# Designing a minibinder against an Enterococcus DUF1033 protein

The target is a DUF1033 family protein from an unclassified Enterococcus.

Target sequence: MMYQVIEMYGDNEPWWFFEGWKDDIIDSHQFNNLADALLFYNRKLLELKSTHEIHKEHVGYLNAFWDHDDDRWCEECEDFLQQYFGLLLLKDGQVINLISNDNAPGLIANSKKYRCCKINYENNAQ

Starting binder, 66 residues: QSEEEAIREVVDRARDRLIAAGLHPDFNPQALRKAVRRDSELISLIRGGEVARAVDVLYERYLRNQ

Computed backbone of the complex, before any changes:
């Protein structure tokens, strides 16, 4: 069993997994068990939340962090692109699926387990 | 429809579907267009004229991790 805590930096939020996404990995740590991986992940999560203006999370231990003035010129796009830091926890290379409502499969899960993206738009995390 | 126009349409329609589903996509469309151009699955669908299918794939990638 292999758990990875991955940090990324690039043009896209980490949850897209476009082909070549691993080229944006800037750091990776591997663990034999979930408990050790979560300790490391949670420490990094707090660090990144404290050092960036904006944070958005998706269910399954997927996080994007960004600062509004952190962009890069993209010659191909003829535009500036917002840059994103990513923090991921993967199990055997896969997103950990947390979508399960043990009490009420289906409808209520959409309101609570609905991958409620924590919405921190417009630098409100400052 | 040119390839670049099809890429724009795929990204725009996927974004519109996400908004209609009550989500708050934050991405810059130019960054996604760049990524779609470089994604072999998506670009193959677009070049084969399967624009609607490419929209479905892109939309589902966002939702897969929600």

Every structure described here, and every gain, loss or neutral effect, is computed rather than measured.

## Helix 2 and the target's C77 region

The first mutant changes L to W at position 18 and R to D at position 38, and is predicted to bind far more weakly than its parent, the starting design. R38, in binder helix 2, forms a salt bridge with target E76. D38 loses it, and the binder docks differently. Position 18, in helix 1, has no steady target contact either way. Charge reversal is a plausible cause, though the bulky tryptophan may contribute.

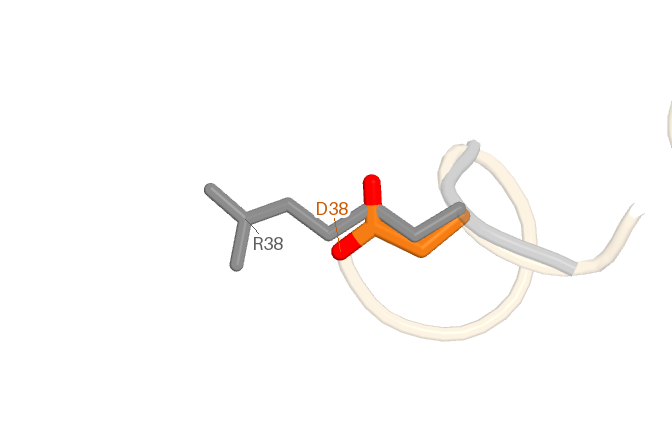
R to D at position 38, with the parent laid onto the new pose: the old side chain is gray, the new one orange, and target residues, blue in close-ups, are too distant to appear. Only one of the repeated predictions is pictured each time, with dashes for its possible hydrogen bonds; the text follows the consensus of the predictions, so the two can differ.

For Q to A at position 30, predicted affinity improves. Q30, in helix 2, lies against target C77 and hydrogen bonds to its backbone, whereas A30 only grazes target C77, D79 and L81. The contacts do not explain the gain, but alanine favors helices and may fit more easily here. This mutant becomes the parent.

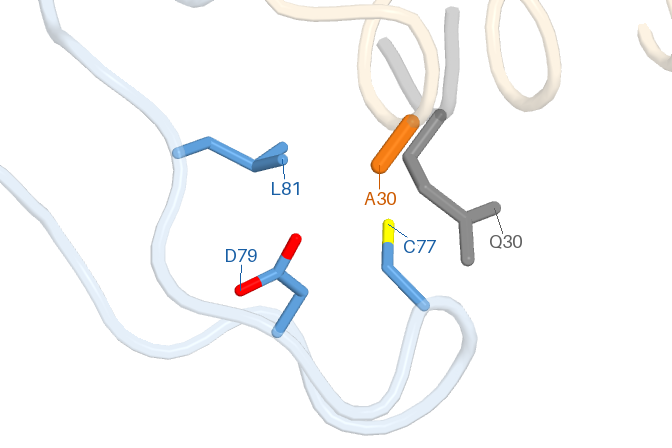
Q to A at position 30, beside target C77, D79 and L81.

Changing K to H at position 34 is predicted to reduce affinity sharply. K34, also in helix 2, forms a salt bridge with target D11 and rests against target E76 and C77, although the like-charged target R72 is close. H34 touches target C74 and C77 but makes no salt bridge, and the bridge from binder R38 to target E76 also disappears. Shorter and mostly uncharged, histidine probably suits this acidic patch poorly.

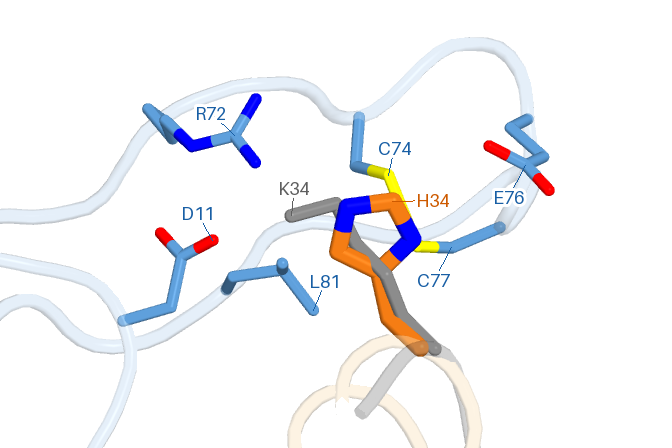
K to H at position 34, among target D11, R72, C74, E76 and C77.

## The face against target W16 and F18

Replacing L with K at position 58 greatly hinders modelled binding. L58, in helix 4, sits against target W16 and F18, and with lysine there the binder cannot be placed reliably. The likely cost is burying a charge against aromatic rings.

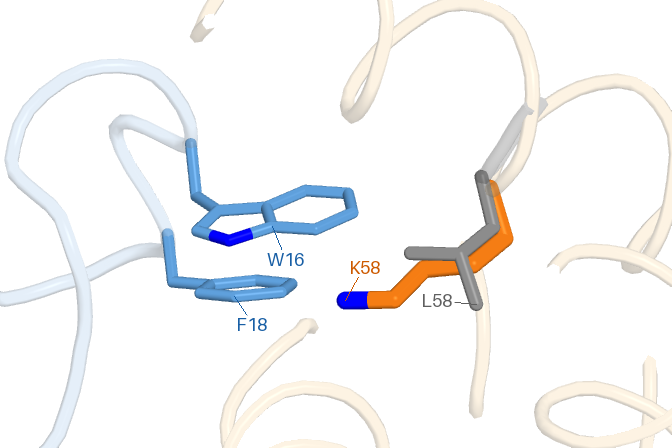
L to K at position 58, laid onto the parent's pose beside target W16 and F18.

The mutant with L to I at position 58 is expected to be a far weaker binder than the parent. Again, no dependable binding arrangement emerges. Isoleucine is just as large and nonpolar as leucine but branches nearer the backbone, so the fit against target W16 and F18, or helix 4 itself, seems to depend on shape.

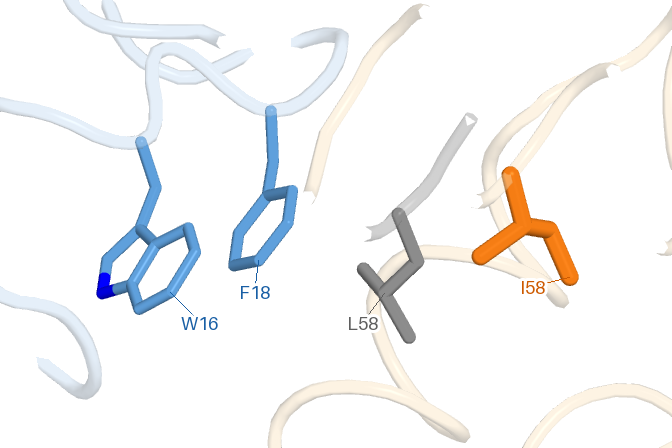
L to I at position 58, with target W16 and F18.

For L to F at position 32 with L to H at position 42, predicted affinity is severely compromised. In the parent, L32 in helix 2 nestles against target W16 and F18, while L42 in helix 3 just brushes that F18. The mutant has no trustworthy pose. Crowding by phenylalanine or the polarity of histidine could be responsible.

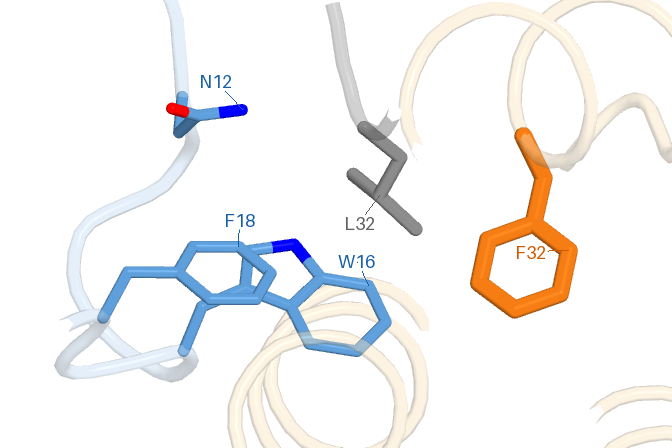
L to F at position 32, laid onto the parent's pose near target N12, W16 and F18.

Together, L to F at position 23 and D to E at position 39 are predicted to enhance affinity. Both lie in loops, and position 23 makes no steady target contact before or after. E39 keeps the hydrogen bond to the backbone of target E19, despite their like charges, and now leans on target F18 and E19. Binder R61 also gains contacts with target W16 and F17. Glutamate's longer reach may help, but neither mutation is tested alone. Both pass into the new parent.

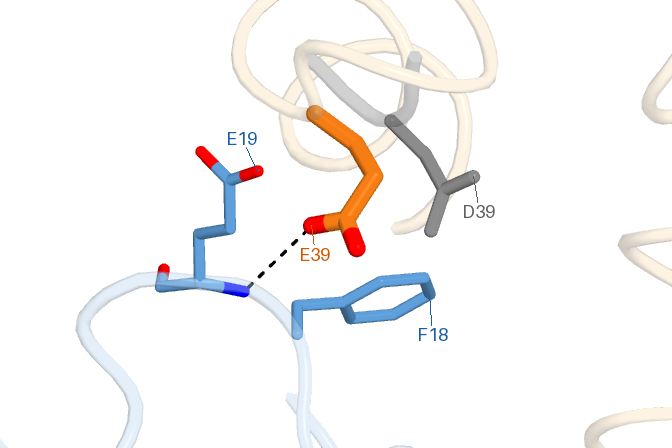
D to E at position 39, next to target F18 and E19.

Combining L to F at position 32 with S to K at position 40 strongly hinders computed binding. F32 still meets target W16 and F18, but K40, in helix 3, loses serine's hydrogen bonds to target E19. Binder R37, R61 and Y62 also lose polar contacts. Both mutants containing F32 fare badly, which suggests that the ring is too large, though each carries a second mutation.

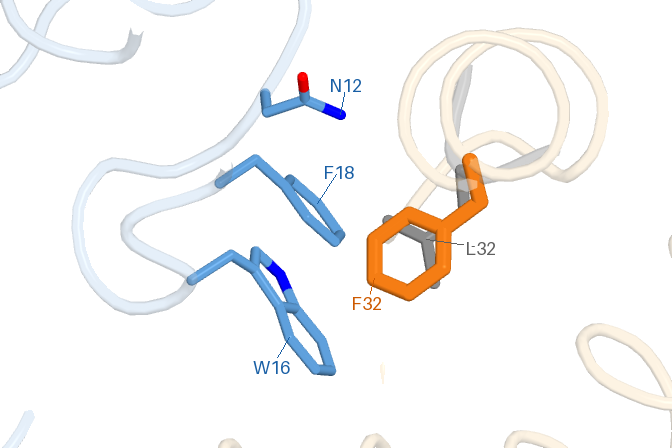
L to F at position 32, with target N12, W16 and F18.

With I to V at position 7 and L to I at position 32, the mutant is a stronger predicted binder than its parent. Position 7, in helix 1, has no lasting target contact with either residue, and I32 touches target W16 and F18 as leucine does. The contacts leave the gain unexplained; subtler packing at either position is possible. Both mutations are carried forward.

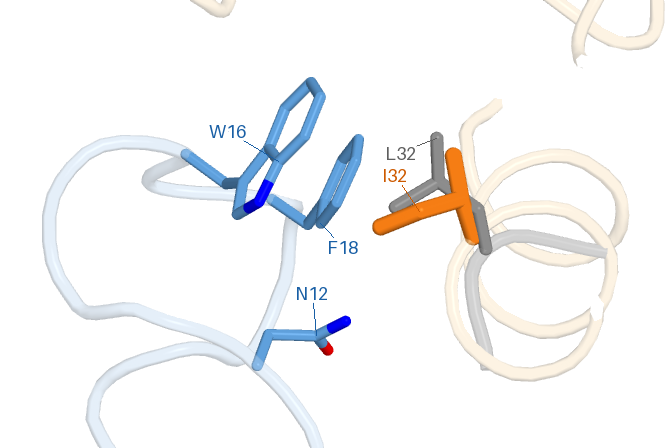
L to I at position 32, with target N12, W16 and F18.

For L to H at position 58 with Q to D at position 66, predicted affinity falls. The new histidine gives up leucine's contacts with target W16 and F18, and the terminal D66 loses glutamine's hydrogen bond and packing with target H58. The binder shifts, and its H24 and D26 lose contacts too. The result fits a preference for leucine at position 58, although D66 may share the blame.

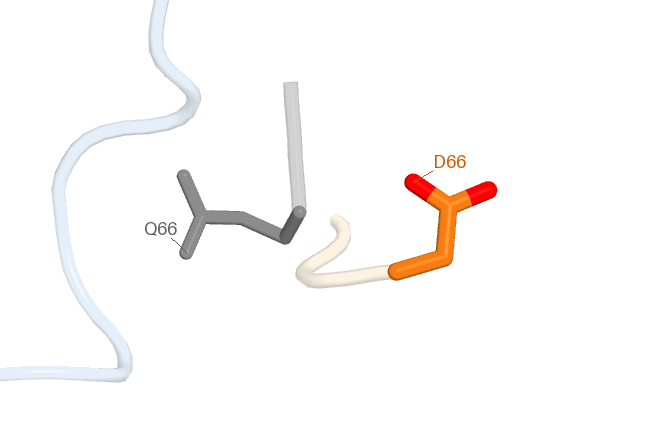
Q to D at position 66, with the parent laid onto the new pose and no target residue near enough to draw.

## Loops and helices around the aromatic patch

Changing E to D at position 39 and S to A at position 40 is predicted to roughly preserve affinity. The pose shifts, yet D39 still touches target F18 and bonds to the backbone of target E19. A40 loses the hydroxyl's bond to E19 but keeps the one from its own backbone. The hydroxyl therefore looks dispensable in this pairing. The parent is retained.

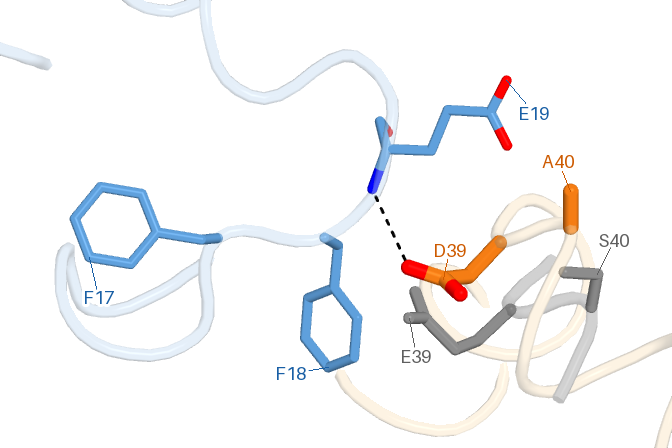
E to D at position 39 and S to A at position 40, beside target F17, F18 and E19.

Replacing N with L at position 28 greatly hinders modelled binding. N28, in the loop before helix 2, hydrogen bonds to target D79 and the backbone of target F80. Leucine keeps no steady contact, and the pose shifts. The two side chains are similar in size, so the amide's hydrogen bonding is probably what matters.

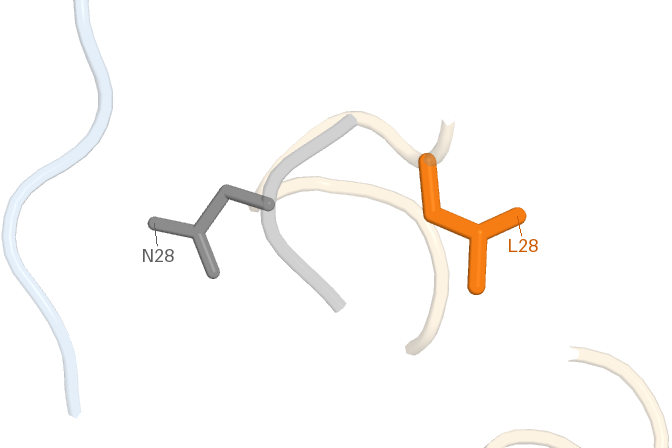
N to L at position 28, with the parent laid onto the new pose and no target residue within drawing range.

The mutant with L to W at position 63 is expected to bind about as well as the parent. Neither side chain at this helix 4 position engages the target consistently, which may be why the bulk is tolerated. The backbone of binder D26 loses its hydrogen bond to target Y84 at no evident cost. The mutation is not kept.

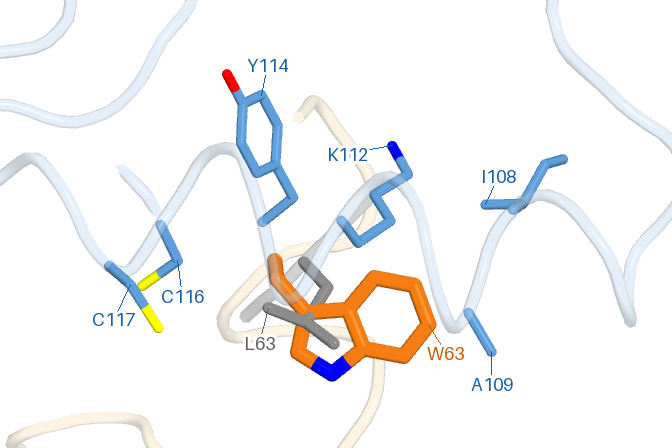
L to W at position 63, with target I108, A109, K112, Y114, C116 and C117.

For F to V at position 23 with Y to F at position 62, predicted affinity drops steeply. F62, in helix 4, still lies against target W15, W16 and H58, but lacks the hydroxyl that bonds to target K56. Position 23 only skims the target, at I119 before and K56 after. The missing hydrogen bond is a reasonable suspect, but valine could also alter the binder's loop.

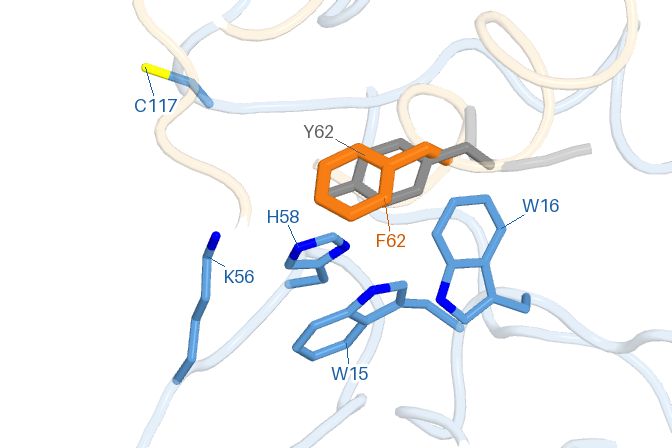
Y to F at position 62, among target W15, W16, K56 and H58.

Together, A to Y at position 20 and A to M at position 30 are predicted to reduce affinity. Position 20, in helix 1, has no stable target contact in either form. M30 presses on target C77, while binder K34 loses its packing against target E76. Along with the earlier glutamine result, this suggests that position 30 does better small, though Y20 may contribute.

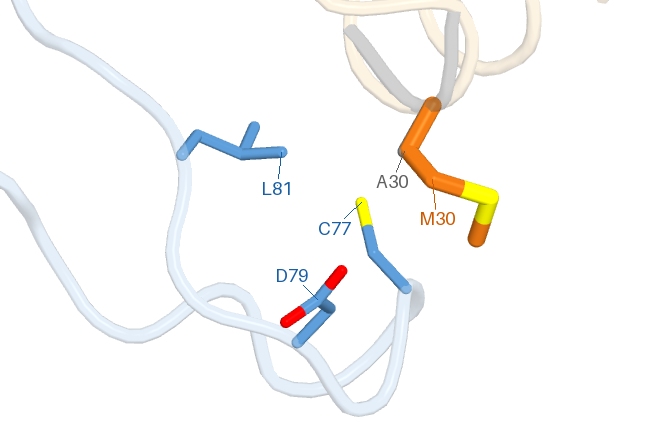
A to M at position 30, beside target C77, D79 and L81.

Changing K to D at position 34 severely hinders computed binding. The salt bridge to target D11 gives way to a negative charge near both D11 and E76 of the target. The binder shifts, and its H24 and D26 lose contacts. Histidine and aspartate both do badly here, pointing to a need for lysine's charge and reach.

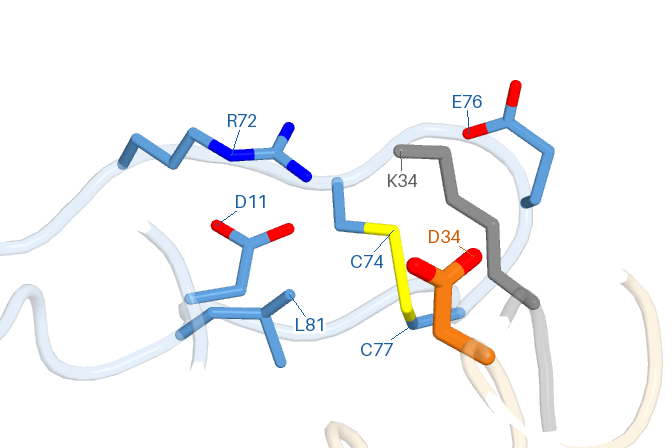
K to D at position 34, among target D11, R72, C74, E76 and C77.

## The rim around target W16

With F to H at position 27, the mutant is predicted to be about as effective a binder as the parent. In a shifted pose, this loop residue still rests on target W16, and its backbone gains a hydrogen bond to target E13. A more polar ring appears acceptable here, but the parent keeps F27.

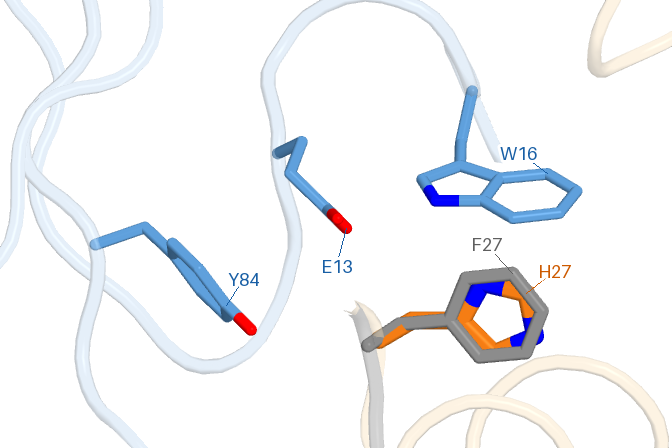
F to H at position 27, with target E13, W16 and Y84.

For R to K at position 61 with R to E at position 64, predicted affinity is essentially unaltered. Both lie in helix 4. As the pose shifts, K61 keeps arginine's contact with target W16 and adds target F18, while E64 loses contact with target F17. The effects may be small or may cancel, and neither mutation is adopted.

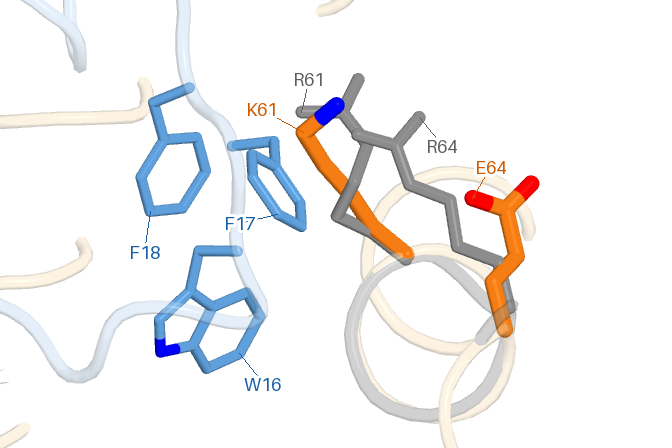
R to K at position 61 and R to E at position 64, near target W16, F17 and F18.

Combining A to K at position 20 with L to K at position 58 is predicted to reduce affinity drastically. Binder A20 has no steady target contact, whereas L58 lies on target W16 and F18. The mutant yields no reliable pose. K58 alone does the same in an earlier parent, so it probably suffices to explain the loss.

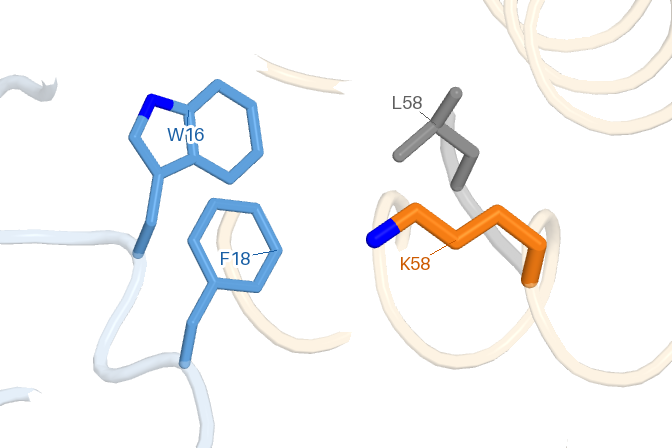
L to K at position 58, with target W16 and F18.

## The whole interface

The best design carries V7, F23, A30, I32 and E39. It is predicted to bind far better than the starting design, and its interface is modelled with confidence.

Final sequence: QSEEEAVREVVDRARDRLIAAGFHPDFNPAAIRKAVRRESELISLIRGGEVARAVDVLYERYLRNQ

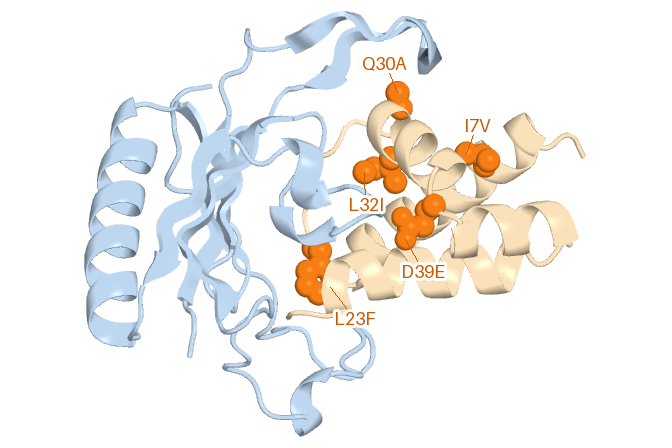
The final complex, with the target pale blue, the binder pale orange and side chains that differ from the start as orange spheres.

The predictions favor a binder that covers target W16 and F18 with well-fitted nonpolar side chains: leucine at position 58, and isoleucine or leucine at position 32. They also favor lysine at position 34 facing target D11, asparagine at position 28 bonding to target D79 and F80, and a small residue at position 30.

Paired mutations give more tentative support to binder R38 opposite target E76, Y62 bonding to target K56, and F23 together with E39. Binder positions 27, 40, 61, 63 and 64 each tolerate at least one replacement.

The changes to avoid, by these predictions, are charge or altered branching at position 58, loss of the positive charge at position 34, a nonpolar side chain at position 28 and, less certainly, an aromatic ring at position 32.